Biochemist: An arginine projects from a helix of our target, a DNA-binding protein from Streptosporangiales, toward a nanobody. Both chains are numbered sequentially.

Target: MPARRLVTALVRPPLRLDAGRVHGPGLPPPVVAAVDRLRAELAEAPFRAPTADRLGELGLTPPVLAVAERAGTILRLPGDIVLLPGADRAALRVLHDLPQPFTVGRAREALDAPRRVTIALLEHLHRQGRTERLPEGHRVPEDEQPGD

Starting nanobody: QVQLVESGGGLVQTGGSLRLSCAASGRTQLILAMGWFRQAPGKEREFVSSIEWFEGNTFYANSVKGRFTISRDNAKNTVYLQMNSLKAEDTAVYYCAAAGYIPINPAAPSEYTYWGQGTQVTVSS

How do they meet?

Structural biologist: That arginine, R93, hydrogen-bonds to the backbone of the binder's CDR1 loop. CDR2 lies against target R89, and CDR3 reaches target R39 and P85. Every structure and effect on binding here comes from computation rather than experiment. Each variant is compared with the parent sequence, the best design so far, and replaces it only by doing better.

Biochemist: Any binding penalty from L30G?

Structural biologist: Yes, a large predicted penalty. Binder L30 rests against target P46 and F47, whereas the variant cannot be placed reliably. Glycine removes that hydrophobic side chain and may also loosen the loop.

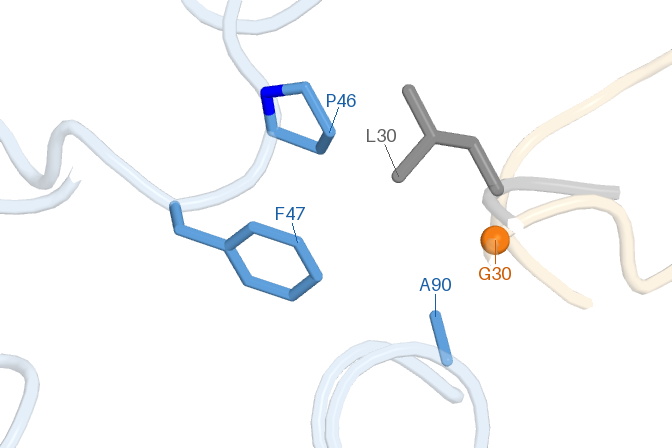
L30G beside target P46, F47 and A90, with the old side chain gray, the new one orange and target residues blue. Here and below, any dashes link polar atoms that lie close in one sampled model; a bond that most other predictions lack is treated as absent in the text.

Biochemist: True or false: the variant with R27S, I102L and A108V binds about as well as the parent sequence.

Structural biologist: False; it is predicted to bind far worse, with no dependable pose. Binder I102 lies against target P85 and G86, sharing a backbone hydrogen bond with P85. Binder R27 only grazes target E44, and A108 has no stable partner. That makes I102L my suspect, though it is not isolated.

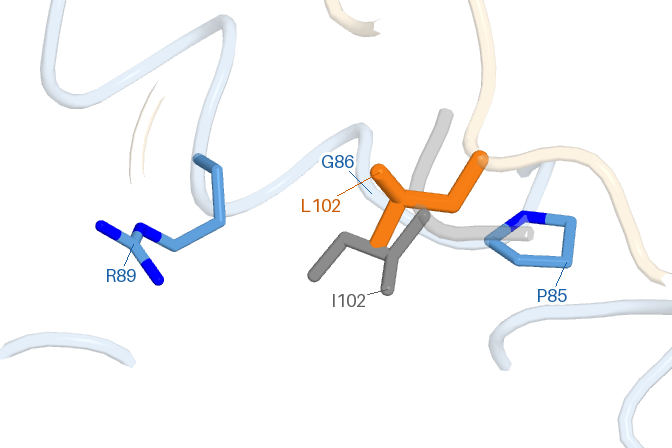
I102L with target P85, G86 and R89.

Biochemist: Is the variant with Q29R and I104P a stronger binder?

Structural biologist: Yes, far stronger in the prediction, and both changes carry forward. Binder position 29 trades a hydrogen bond with target D97 for a salt bridge, despite the positive target R93 nearby. Proline keeps isoleucine's contacts with target G72 and T73 as the pose shifts. Charge pairing or a stiffer CDR3 could explain the gain.

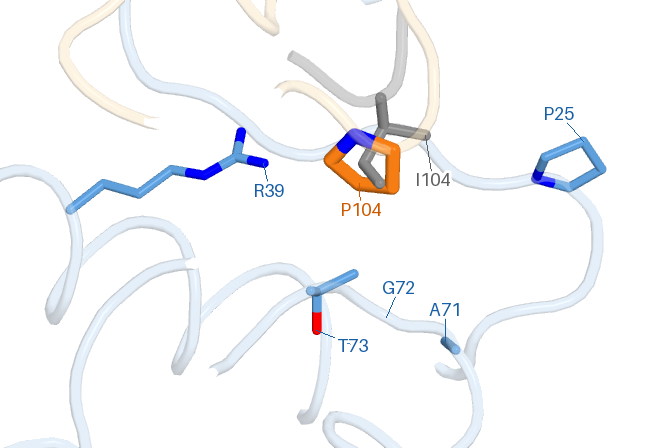
I104P near target R39, G72 and T73.

Biochemist: Do R29G, I102V and E111Q together hurt or help?

Structural biologist: They hurt predicted binding badly, leaving no convincing complex. Two salt bridges become impossible, binder R29 to target D97 and binder E111 to target R39. Valine also offers less surface to target P85 and G86. Any of these losses could contribute.

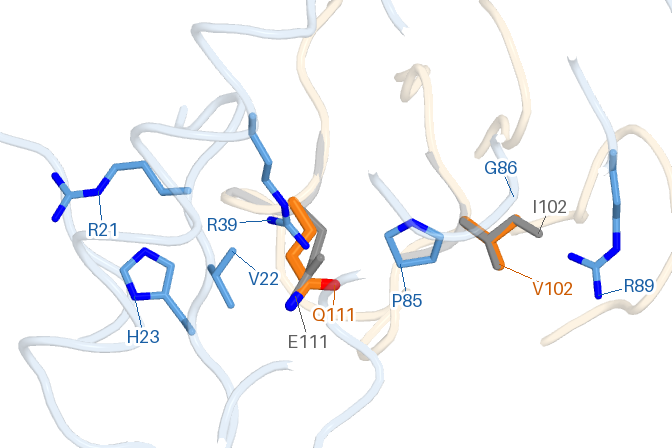
I102V and E111Q laid onto the earlier design's pose, near target R39, P85 and G86.

Biochemist: Is there a binding cost to F54A, N105G and Y114W?

Structural biologist: Yes, a heavy computed cost, and the pose becomes uncertain. Binder F54 covers target R89, A90, R93 and P146, a surface alanine cannot span. Binder N105 merely brushes target H23, as Y114 does target A43 and E44, so losing the phenyl ring seems the likeliest cause.

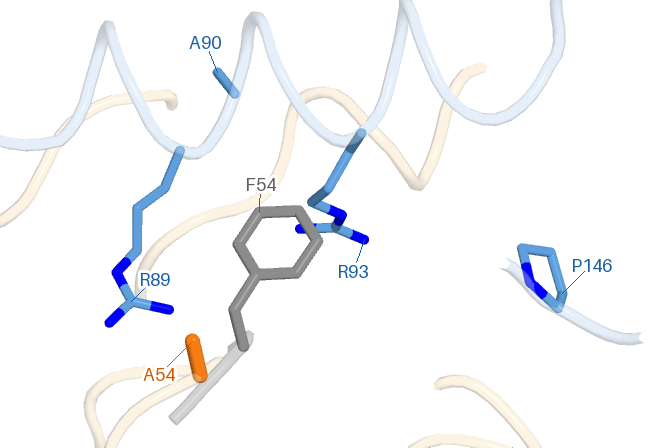
F54A among target R89, A90, R93 and P146.

Biochemist: Suppose I claim that I31L leaves binding about the same.

Structural biologist: False; predicted binding improves, and L31 joins the parent sequence. Isoleucine has no consistent target contact here, and leucine only skims target R93. The pose shifts, and binder Y101 loses its hydrogen bond to target R39. The contacts do not explain the gain.

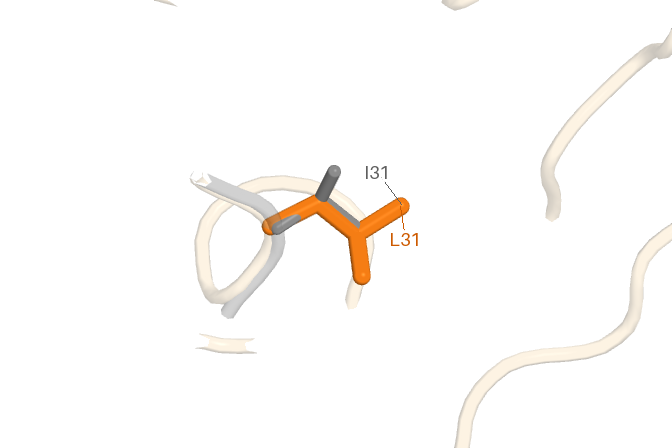
I31L, with the old binder laid onto the new pose and no target residue close enough to draw.

Biochemist: Do F59P and P104L make a stronger binder?

Structural biologist: No, a much weaker one by prediction. Binder P104 touches target G72 and T73, while leucine keeps only T73. Neither residue at binder position 59 steadily meets the target, but proline there could disturb the nanobody's own backbone.

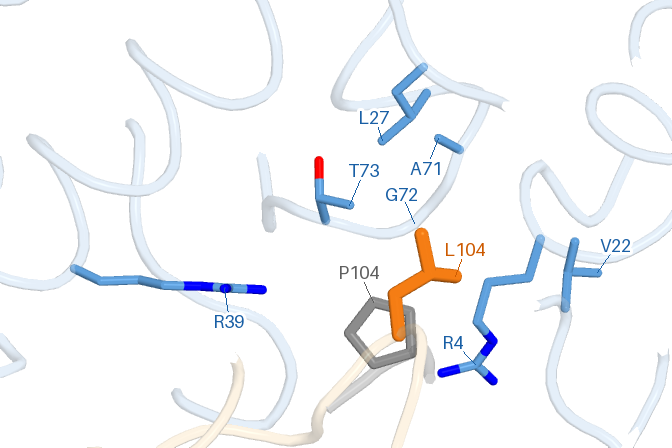
P104L near target R39, G72 and T73.

Biochemist: Say whether L30A with L32V hurts or helps.

Structural biologist: It greatly hurts modelled binding. Binder position 30 still touches target P46, and 32 still touches target G86, but the nanobody sits differently. Together with L30G, this suggests that position 30 needs bulk, although valine's share is unresolved.

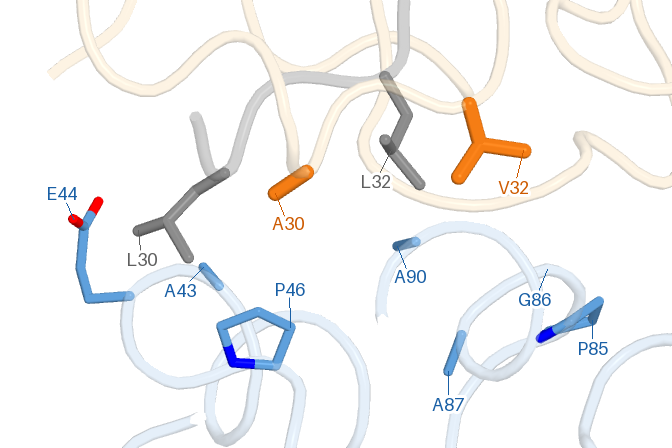
L30A and L32V near target P46, G86 and A90.

Biochemist: Any penalty from combining L32V, G100F and E111Q?

Structural biologist: None; it is a predicted bonus, and all three are kept. Binder F100 lays a ring against target E44 and P46, where glycine has no lasting contact. V32 stays on target G86, and Q111 gives up the salt bridge to target R39. In the shifted pose, binder T28 and N77 hydrogen-bond to target R93. The added packing plausibly helps offset the lost charge pair, but the credit belongs to the set.

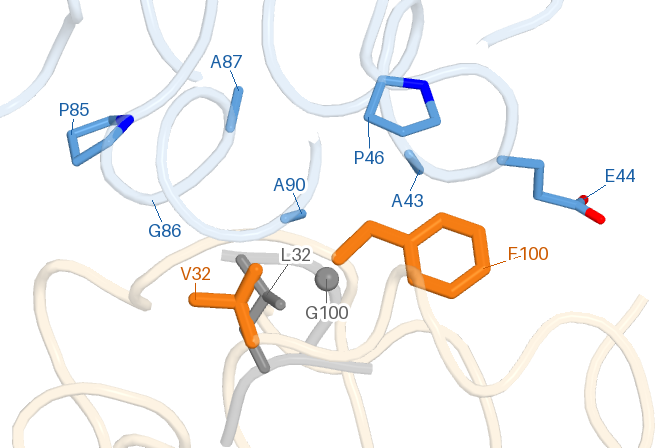
L32V and G100F with target E44, P46 and G86.

Biochemist: The variant with R29I and L31N roughly matches the parent sequence: true or false?

Structural biologist: False; its computed binding is far worse. Binder I29 lies against target R93, V94 and D97, and both new residues make backbone hydrogen bonds to R93. However, the D97 salt bridge disappears, and binder V32 leaves target G86. Placing a hydrocarbon against that aspartate may cost more than the new contacts repay.

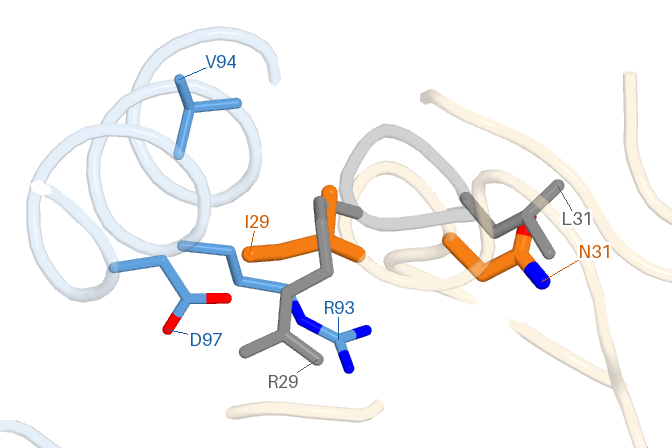
R29I and L31N beside target R93, V94 and D97.

Biochemist: Is binding stronger with V32I, N57F and Y114H?

Structural biologist: No, it is predicted to be far weaker. Binder I32 reaches beyond target G86 to R89 and A90, and F57 finds target A9 and R12. H114 keeps tyrosine's hydrogen bond to target E44 but loses its packing, and binder F100 also leaves E44. The extra bulk may push the nanobody out of a better fit.

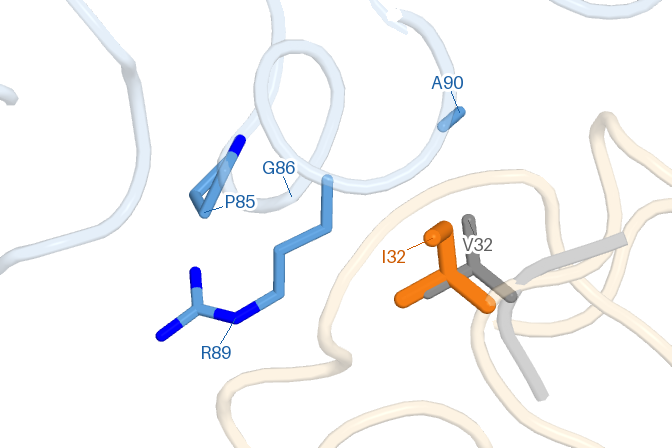
V32I near target G86, R89 and A90.

Biochemist: Does pairing W53N with Y101L help or hurt?

Structural biologist: It hurts expected binding. Binder position 53 barely reaches target R93 either way. L101 keeps tyrosine's contacts with target R39, A43 and L84, adding L42 and P46. But the pose moves, separating binder T28 from target R93 and binder F54 from target P146, so distant losses may outweigh local gains.

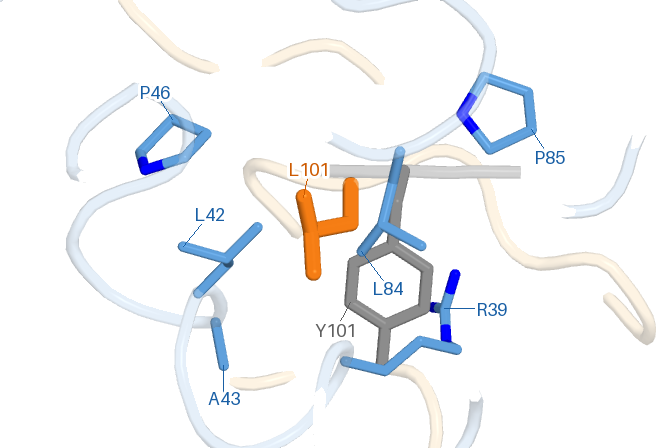
Y101L among target R39, L42, A43, P46 and L84.

Biochemist: Do F100I and P104L carry a penalty?

Structural biologist: Yes, a large one in the prediction. Binder position 100 exchanges target E44 and P46 for A43. Proline at 104 fits against target R39 and T73, whereas leucine makes only glancing contacts. Both variants containing P104L fare poorly, which casts suspicion on leucine, though neither tests it alone.

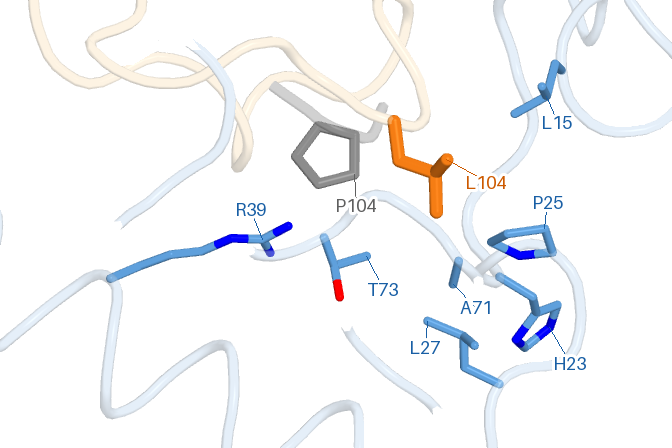
P104L with target L27, R39, A71 and T73.

Biochemist: True or false: Y114K makes little difference to binding.

Structural biologist: False; modelled binding is far worse. Tyrosine both hydrogen-bonds to target E44 and rests against it. Lysine forms a salt bridge instead, while binder F100 loses E44, and binder T28 and N77 lose their hydrogen bonds to target R93. Apparently a flexible charged chain cannot replace the ring's support.

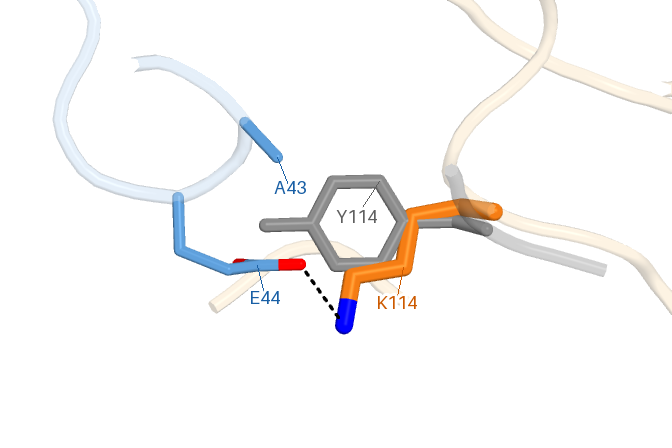
Y114K beside target A43 and E44.

Biochemist: Does the I102P variant bind more strongly than the parent sequence?

Structural biologist: No, far more weakly, by prediction. Proline still touches target P85, but loses isoleucine's backbone hydrogen bond to it and the contact with target G86. Proline has no amide hydrogen to donate, which probably explains the broken bond and much of the decline.

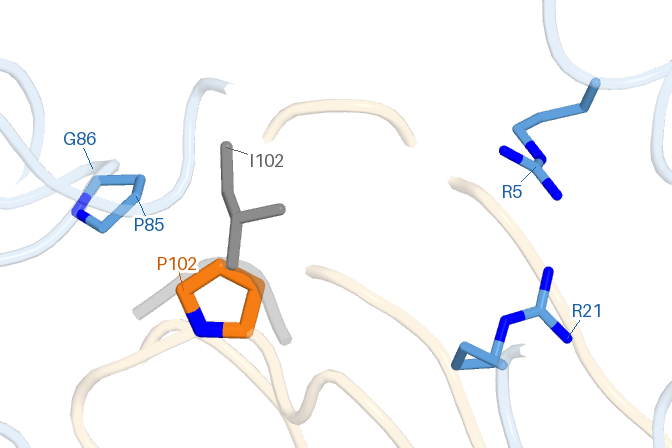
I102P next to target P85 and G86.

Biochemist: Are L31E, N57D and I102E helpful or harmful?

Structural biologist: Very harmful to predicted binding, with no trustworthy pose. Binder L31 hardly meets target R93, and N57 has no regular partner. I suspect glutamate at 102, which brings a charge where isoleucine covers target P85 and G86, but three acids arrive together.

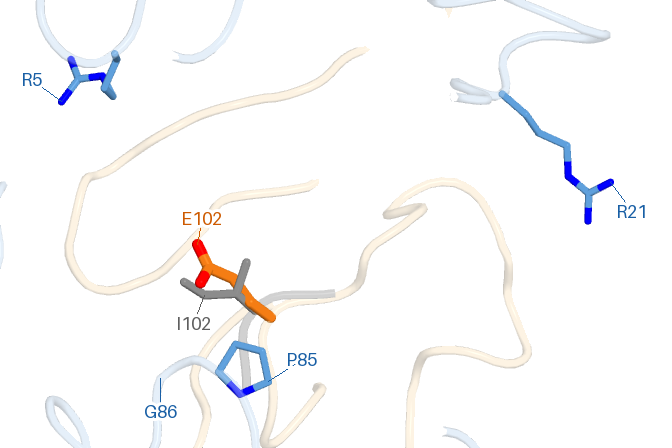
I102E near target R5, R21, P85 and G86.

Biochemist: Any binding penalty from R29Q with P104E?

Structural biologist: None predicted, and no bonus either, so the parent sequence stays. Binder Q29 replaces the salt bridge to target D97 with a hydrogen bond and removes the like charge near target R93. Binder E104 keeps contact with target T73 and forms a salt bridge with target R39. The changes may offset each other, or both may be neutral.

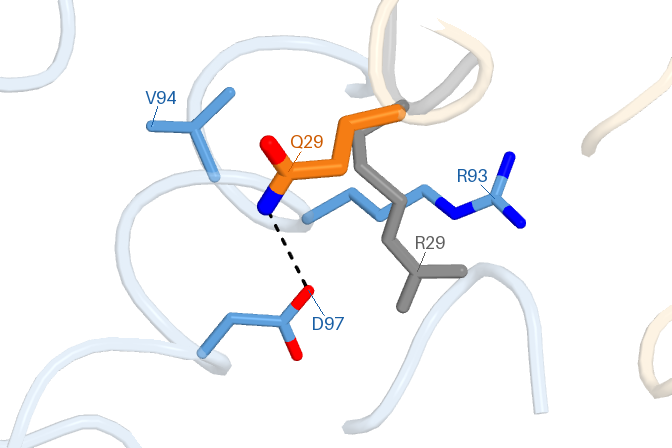
R29Q beside target R93, V94 and D97.

Biochemist: Which design is best overall?

Structural biologist: The one carrying Q29R, I31L, L32V, G100F, I104P and E111Q. It is predicted to bind far better than the starting nanobody, with a confidently modelled interface.

Its sequence: QVQLVESGGGLVQTGGSLRLSCAASGRTRLLVAMGWFRQAPGKEREFVSSIEWFEGNTFYANSVKGRFTISRDNAKNTVYLQMNSLKAEDTAVYYCAAAFYIPPNPAAPSQYTYWGQGTQVTVSS

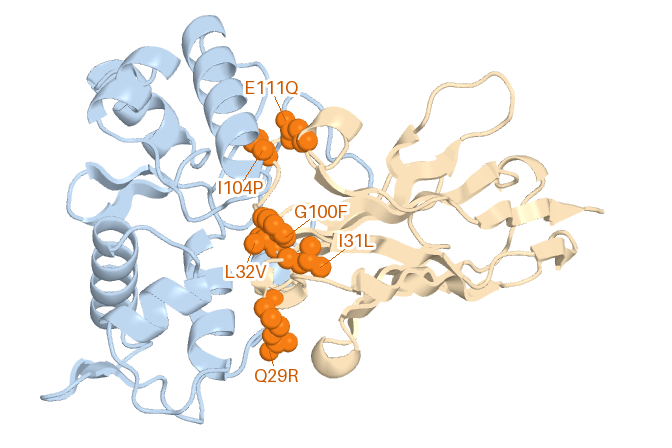
The whole final complex, target pale blue and binder pale orange, with side chains that differ from the start as orange spheres.

Biochemist: So what does this target want from a binder?

Structural biologist: The predictions favor hydrophobic and aromatic packing, held in register by hydrogen bonds. Binder L30 covers target P46 and F47, while binder I102 pairs its backbone with target P85. Binder Y114 and F100 set rings against target E44. Rings also appear useful at binder F54, against target R89 and R93, and binder Y101, against target R39 and L84. The evidence is most direct at 30, 102 and 114, where single changes isolate the effect, and for the unexplained preference for leucine over isoleucine at 31.

Around that core, the favored designs offer target D97 a polar partner at binder position 29, arginine or glutamine, and meet target R39 and T73 with proline at 104, or glutamate when paired with Q29. The predictions argue against shrinking binder L30, putting proline at 102 or trading Y114 for lysine, and more tentatively against leucine at 104 or added contacts that displace existing ones.